# Fitting a minibinder to a Solimicrobium hydrolase

A lone cysteine sits in a loop of our target, an alpha/beta hydrolase family protein from Solimicrobium silvestre. The site around it takes in a strand and several helices, and the binder is a 78-residue miniprotein.

Target sequence: MANMSHFKRLPSIQIPTKVIAGELDVSCPPELMRNDIAQQIPNARMHVIAGATHMISLTKPVELAALLLEK

Starting binder: GSASLEKKEDGSLKIFVRSKKGKEYELEIKDYDPEAPPDSEDFKIFQDKDGYAFILFSSLSLEALKNLAKVLLEMLNN

Modelled complex:
């Protein structure tokens, strides 16, 4: 069993949260991000960036910035 | 306009952007669990001044964060 101590604090995140995944991320694929992160946060929205790999800030910086600025 | 990346005393990083029109965006980047191993999960919480959190797993180099700050500035200038 992996030690997921930082994941057990996810339910305590009460502010609106955007969970961002890259479509082509093999390390943290969208299904893992949805099931293990977004579903554990009460006010979370899941966002998948098309064409993005694990290096989202490098491969899709404009799309990432747009999500950060969107209210 | 200006964009900056600042390392705070607690080890967190802060992106601050001010557009030509005076719009500001502030994003603090910190480990959600500071006791986690340094390279576990690449889990970061981004928190802006409007009280929104953003969570992504990504390798975040200093160069990538500087580029993100530049892109944020360009979008706010438009």
């Amino acid at each position: 069993m992996a030690n997921m101590s930082h994941f057990k604090r996810l339910p305590s995140i009460q502010i609106p949260t955007k969970v961002i995944a890259g479509e082509l991320d093999v390390s943290c694929p969208p299904e893992l991000m949805r099931n293990d992160i977004a579903q554990q946060i009460p006010n979370a929205r899941m966002h998948v960036i098309a064409g993005a790999t694990h290096m989202i800030s490098l491969t899709k910086p404009v799309e990432l910035a747009a999500l950060l600025l969107e209210k | 306009g200006s964009a900056s990346l600042e390392k705070k005393e607690d080890g967190s990083l802060k992106i601050f952007v001010r557009s030509k029109k005076g719009k500001e965006y502030e994003l603090e980047i910190k480990d959600y669990d500071p006791e986690a191993p340094p390279d576990s999960e690449d889990f970061k919480i981004f928190q802006d001044k409007d009280g929104y959190a953003f969570i992504l797993f990504s390798s975040l180099s200093l160069e990538a964060l500087k580029n993100l700050a530049k892109v944020l500035l360009e979008m706010l200038n438009n």

Every structure here is predicted, and every verdict on binding is computed from those structures rather than measured. Each design modifies the working design, the best so far, and takes over only if it comes out ahead. Replacements are in the binder; the residues they touch are the target's.

## The paired strands and nearby loops

Problem: Binder Q47 grazes I15, binder I55 touches T17 and I37, and binder L72 touches A65 and L69. What follows from Q to I at position 47, I to V at position 55 and L to V at position 72?

Solution: The set is predicted to be neutral. Binder I47 meets I15, and binder V72 retains both partners. Position 55 loses T17 but keeps its backbone hydrogen bonds to K18 and I20, which may matter more.

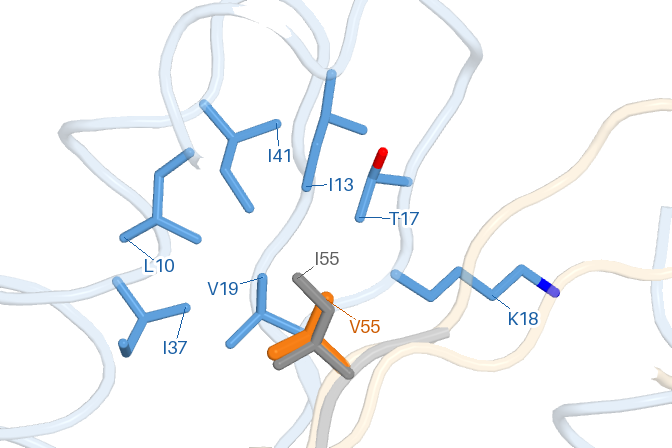
I to V at position 55 near target T17 and I37, with the old side chain gray, the new orange and target residues blue. The close-ups each come from a single predicted structure, whose polar contacts are dashed; the text follows the consensus of the predictions, so the two can differ.

Problem: Binder Q47 and G51 skim I15, the latter also P16, while binder S59 touches M55. What about Q to I at position 47, G to P at position 51 and S to D at position 59?

Solution: Predicted binding hardly moves. The aspartate trades M55 for H54, and the other two remain peripheral.

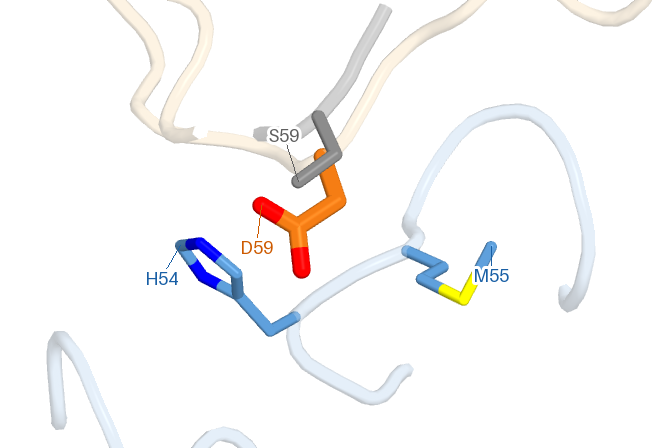
S to D at position 59, beside target H54 and M55.

Problem: Binder Y25 and L72 share L69, binder Y32 touches H6, R9 and I13, and binder F57 covers F7, C28, M33 and I37. How do Y to E at position 25, Y to R at position 32, F to A at position 57 and L to E at position 72 fare?

Solution: This design is predicted to bind far worse, and it cannot be placed reliably on the target. Stripping several hydrophobic contacts at once is the likely cause.

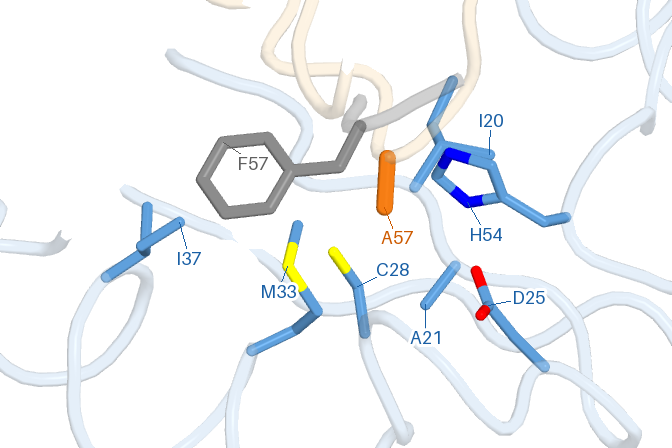
F to A at position 57, with target C28, M33 and I37.

Problem: Binder E41 brushes M4 and H6, and binder S59 rests on M55. What do E to G at position 41 and S to P at position 59 do?

Solution: The predicted effect is positive, and both are kept. The glycine only grazes H54, while the proline touches H54 and M55 and makes a backbone hydrogen bond to S57. Its ring may steady the loop.

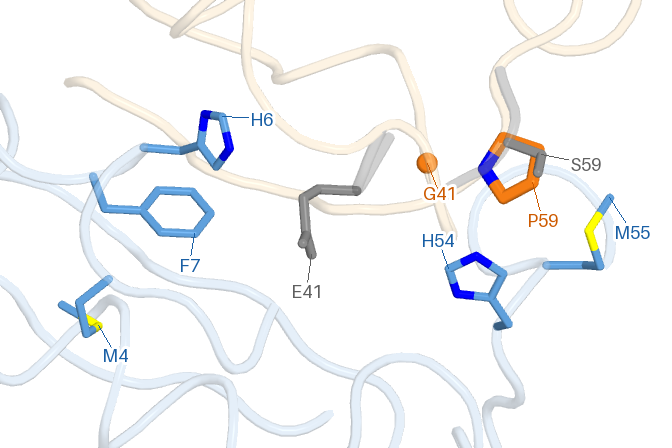
S to P at position 59 and E to G at position 41, with target H6, H54 and M55.

## The cysteine patch and its surroundings

Problem: Binder F46 has no stable partner, binder F57 touches C28, M33 and I37, and binder P59 touches H54 and M55. What comes of F to H at position 46, F to P at position 57 and P to S at position 59?

Solution: The prediction is level. Binder P57 touches C28, M33 and I56, while the other two make no lasting contact. Gains elsewhere, such as binder P38 against M55, may compensate.

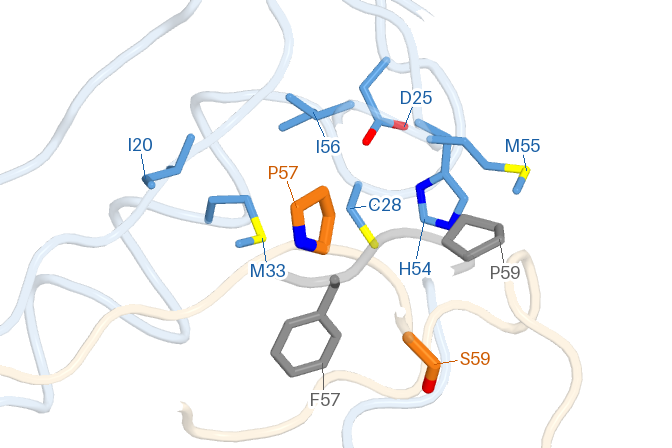
F to P at position 57 and P to S at position 59, with target C28, M33 and M55.

Problem: Binder F43 now lacks a steady contact, binder Y52 touches P16 and K71, and binder F57 lies on the cysteine patch. What about F to L at position 43, Y to E at position 52 and F to R at position 57?

Solution: The trio comes out ahead in the prediction and is carried forward. Binder L43 nestles among H6, F7, L10 and I37, binder E52 forms a salt bridge with K18, and binder R57 lies against C28 and M33. Hydrophobic burial and charge pairing plausibly both contribute.

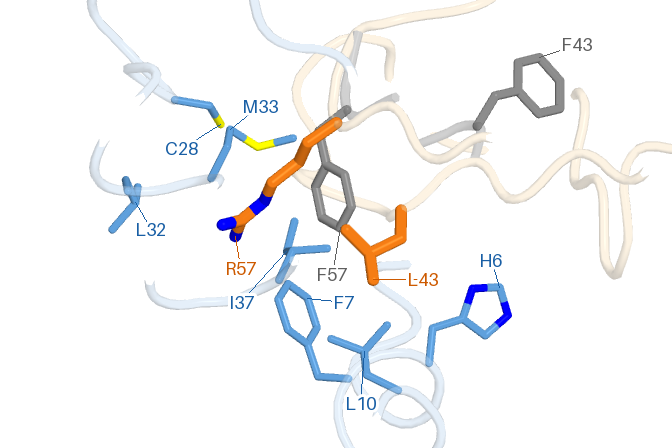
F to R at position 57 and F to L at position 43, with target F7, L10, C28 and M33.

Problem: Binder I55 touches T17 and I37, binder A64 skims S57, and binder L72 touches A65, L68 and L69. How do I to V at position 55, A to D at position 64 and L to I at position 72 fare?

Solution: The result is predicted to bind more tightly and becomes the working design. The valine keeps I37, the isoleucine keeps L69, and the aspartate grazes S57 and L58. Binder I45 gains I13, but the contacts offer no clear explanation.

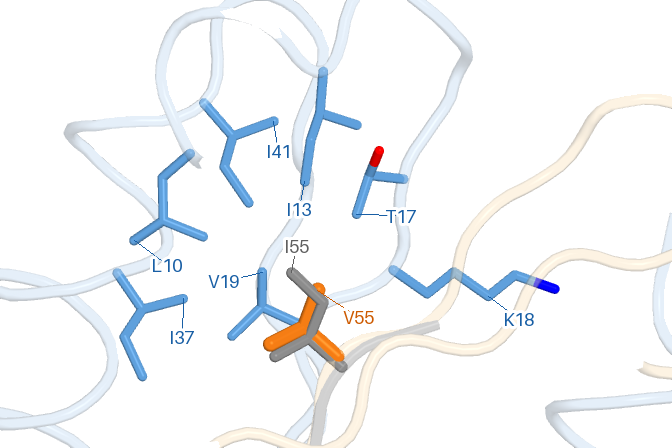
I to V at position 55, with target T17, K18 and I37.

Problem: Binder Y25 touches L68 and L69 and hydrogen bonds to the L68 backbone, binder E35 has no stable partner, and binder G41 brushes M1. What follows from Y to F at position 25, E to N at position 35 and G to T at position 41?

Solution: They are predicted to be beneficial, and all stay. The phenylalanine keeps both leucines without the hydrogen bond, and the threonine reaches C28. Binder D39 and S40 gain backbone hydrogen bonds to H54, suggesting a better seated loop.

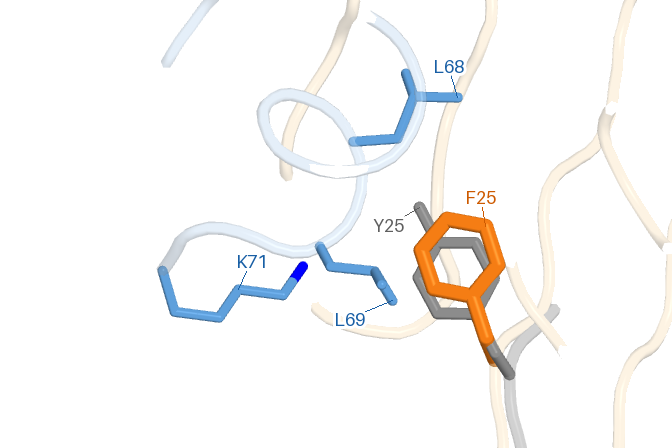
Y to F at position 25, beside target L68 and L69.

Problem: Binder F25 touches L68 and L69, binder E52 pairs with K18, binder R57 spans the cysteine patch, and binder D64 skims S57 and L58. What about F to Y at position 25, E to Y at position 52, R to P at position 57 and D to A at position 64?

Solution: This design falls far behind in the prediction. The K18 salt bridge disappears, the proline misses F7 and I37, and binder L43 loses F7 and L10. These losses probably add up.

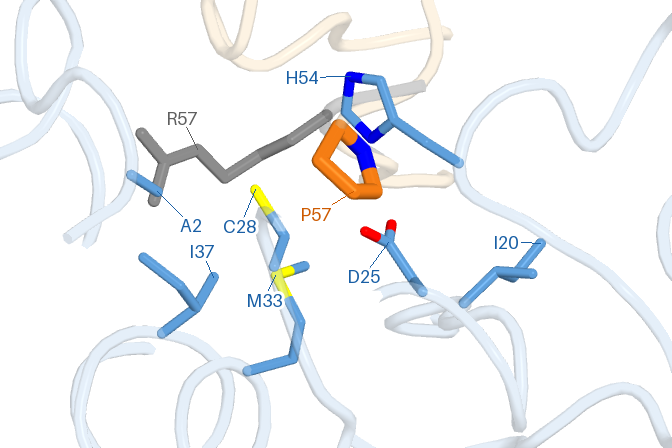
R to P at position 57, with target C28, M33 and I37.

## The helix face and the binder's loops

Problem: Binder L60 grazes S57, and binder M75 covers A65, A66 and L69. What do L to I at position 60 and M to S at position 75 do?

Solution: The predicted effect is neutral. The serine scarcely reaches L69, but binder I60, P59 and D64 engage S57, perhaps offsetting that loss.

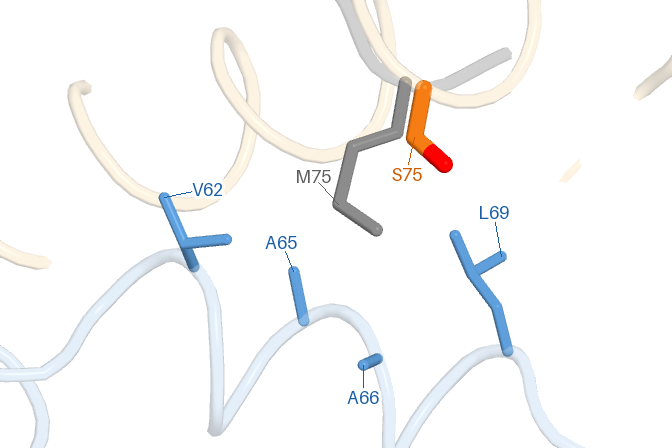
M to S at position 75, with target A65, A66 and L69.

Problem: Binder R57 touches F7, C28, M33 and I37, and binder L60 skims S57. What comes of R to L at position 57 and L to F at position 60?

Solution: The design is predicted to bind far more weakly. The phenylalanine still only skims S57, binder L57 and L43 both miss I37, and binder D39 loses H54. Either replacement could be unsettling the loops.

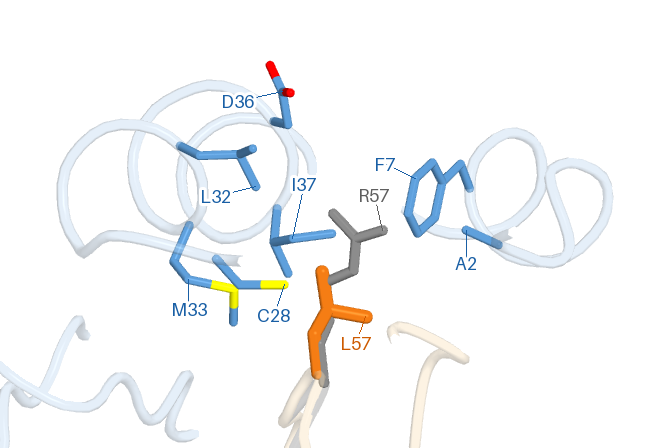
R to L at position 57, with target F7, C28, M33 and I37.

Problem: Binder D31 touches H6 and pairs with R9, binder R57 covers the cysteine patch, and binder M75 touches A65, A66 and L69. How do D to S at position 31, R to I at position 57 and M to F at position 75 fare?

Solution: The predicted effect is negative. The isoleucine adds M4 and the phenylalanine adds V62, but the R9 salt bridge goes, as do the bonds from binder D39 and S40 to H54. Extra packing apparently cannot repay that.

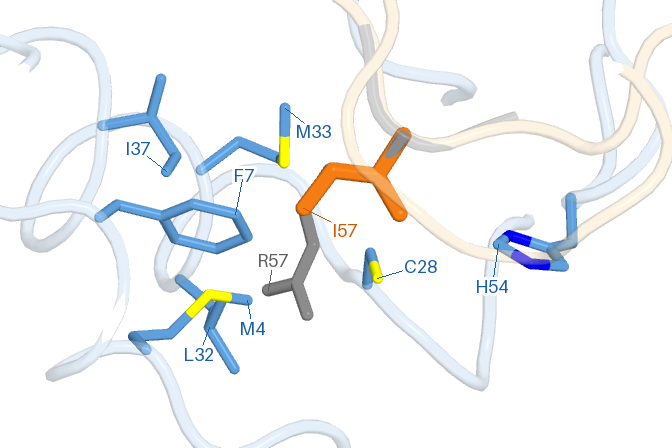
R to I at position 57, with target M4, F7, C28 and M33.

Problem: Binder D31 meets H6 and R9, binder Q47 touches I15, and binder I72 touches A65 and L69. What about D to E at position 31, Q to N at position 47 and I to M at position 72?

Solution: Predicted binding stays about the same. The glutamate preserves the salt bridge, the asparagine eases off I15, and the methionine adds L68. Similar chemistry likely explains the tie.

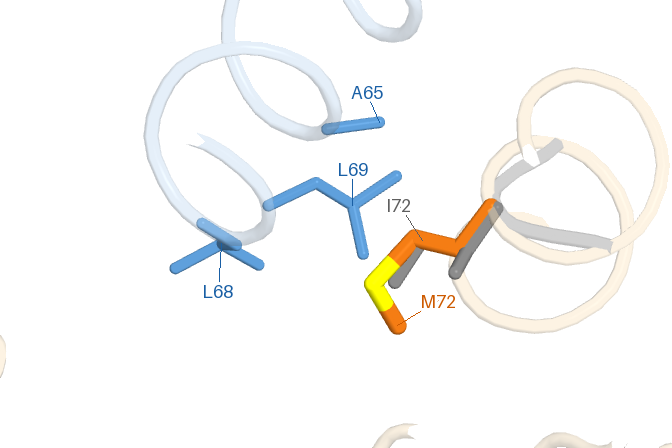
I to M at position 72, with target A65, L68 and L69.

Problem: Binder F25 rests on L68 and L69, and binder R57 on the cysteine patch. What follows from F to Y at position 25 and R to M at position 57?

Solution: The pair is predicted to be deleterious. Both keep their partners, and the tyrosine hydrogen bonds to the L68 backbone. Binder L43 loses L10 and I37, however, so the cost may be indirect.

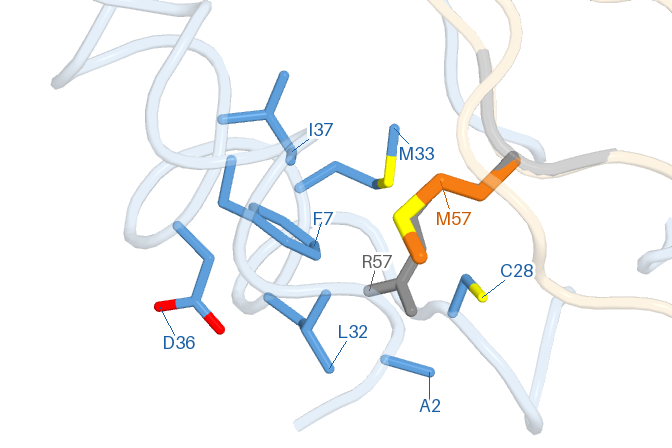
R to M at position 57, with target F7, C28, M33 and I37.

Problem: Binder F25 touches L68 and L69, binder D31 meets H6 and R9, and binder L43 sits among H6, F7, L10 and I37. What do F to Y at position 25, D to N at position 31 and L to Y at position 43 do?

Solution: They come out behind in the prediction. Binder Y43 hydrogen bonds to the F7 and K8 backbone, but the R9 salt bridge vanishes and binder D39 and S40 release H54. Lost charge or added bulk could be responsible.

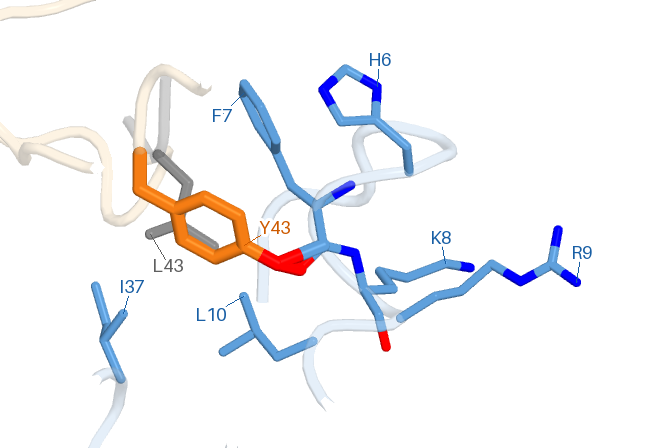
L to Y at position 43, with target F7, K8, L10 and I37.

## Side chains along the strand pair

Problem: Binder E9 and S61 lack stable partners, binder D48 pairs with K71, and binder L56 touches I20. What about E to K at position 9, D to S at position 48, L to M at position 56 and S to L at position 61?

Solution: This design is predicted to bind better, and all four are kept. Only the methionine holds steady contacts, with I20, I56 and L64. Its flexible reach may outweigh the lost salt bridge, though its effect is not isolated.

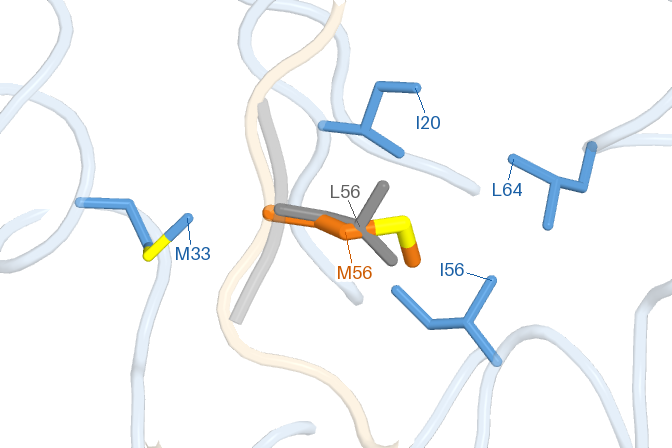
L to M at position 56, with target I20, I56 and L64.

Problem: Binder S40 hydrogen bonds to H54, binder A53 touches I15 and T17, and binder L60 grazes S57. How do S to E at position 40, A to R at position 53 and L to M at position 60 fare?

Solution: The predicted effect is strongly negative. The arginine keeps the strand pairing and adds I13, and the methionine stays peripheral, but binder positions 39 and 40 both lose H54. A displaced loop or crowding beside the strand may be to blame.

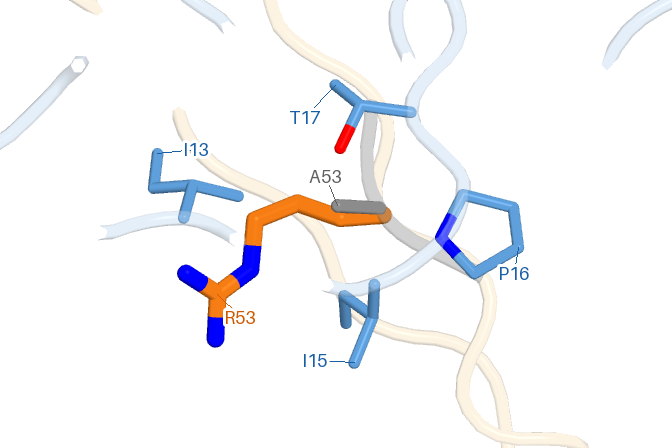
A to R at position 53, with target I13, I15, P16 and T17.

## The whole interface

The best design overall is the one that introduces binder M56, and it is predicted to bind far better than the start, with a confidently modelled interface.

Final binder: GSASLEKKKDGSLKIFVRSKKGKEFELEIKDYDPNAPPDSTDLKIFQSKDGEAFVMRSPLLLEDLKNLAKVILEMLNN

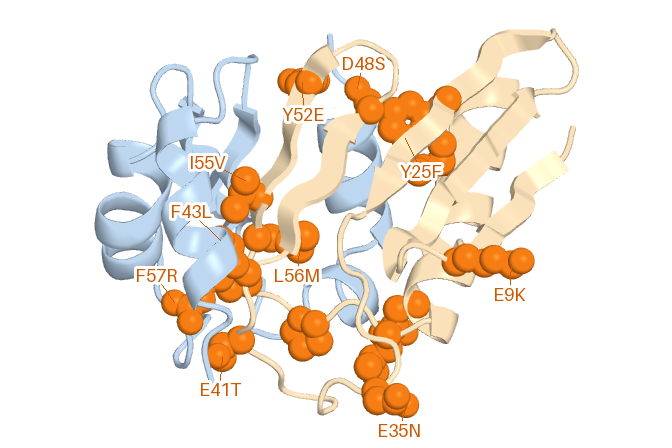
The final complex, with the target pale blue, the binder pale orange and side chains that differ from the start as orange spheres.

The predictions favor a binder strand whose backbone pairs with target P16, K18 and I20, using small A53 and V55 alongside hydrophobic F54 and M56. Binder positions 25, 68, 71, 72 and 76 supply hydrophobic side chains for the target helix running from P61 to L69, while position 75 appears more forgiving.

Around the cysteine, they favor leucine at position 43 and arginine at position 57, whose long aliphatic stem can lie on a greasy surface. Binder D39, S40 and P59 hold the loops against target H54, and acidic residues at positions 31 and 52 suit target R9 and K18.

Because replacements come in groups, the warnings are tentative. The predictions argue against giving up binder R57, neutralizing position 31, restoring tyrosine at position 25, or placing bulkier or longer side chains at positions 40, 43, 53 and 60.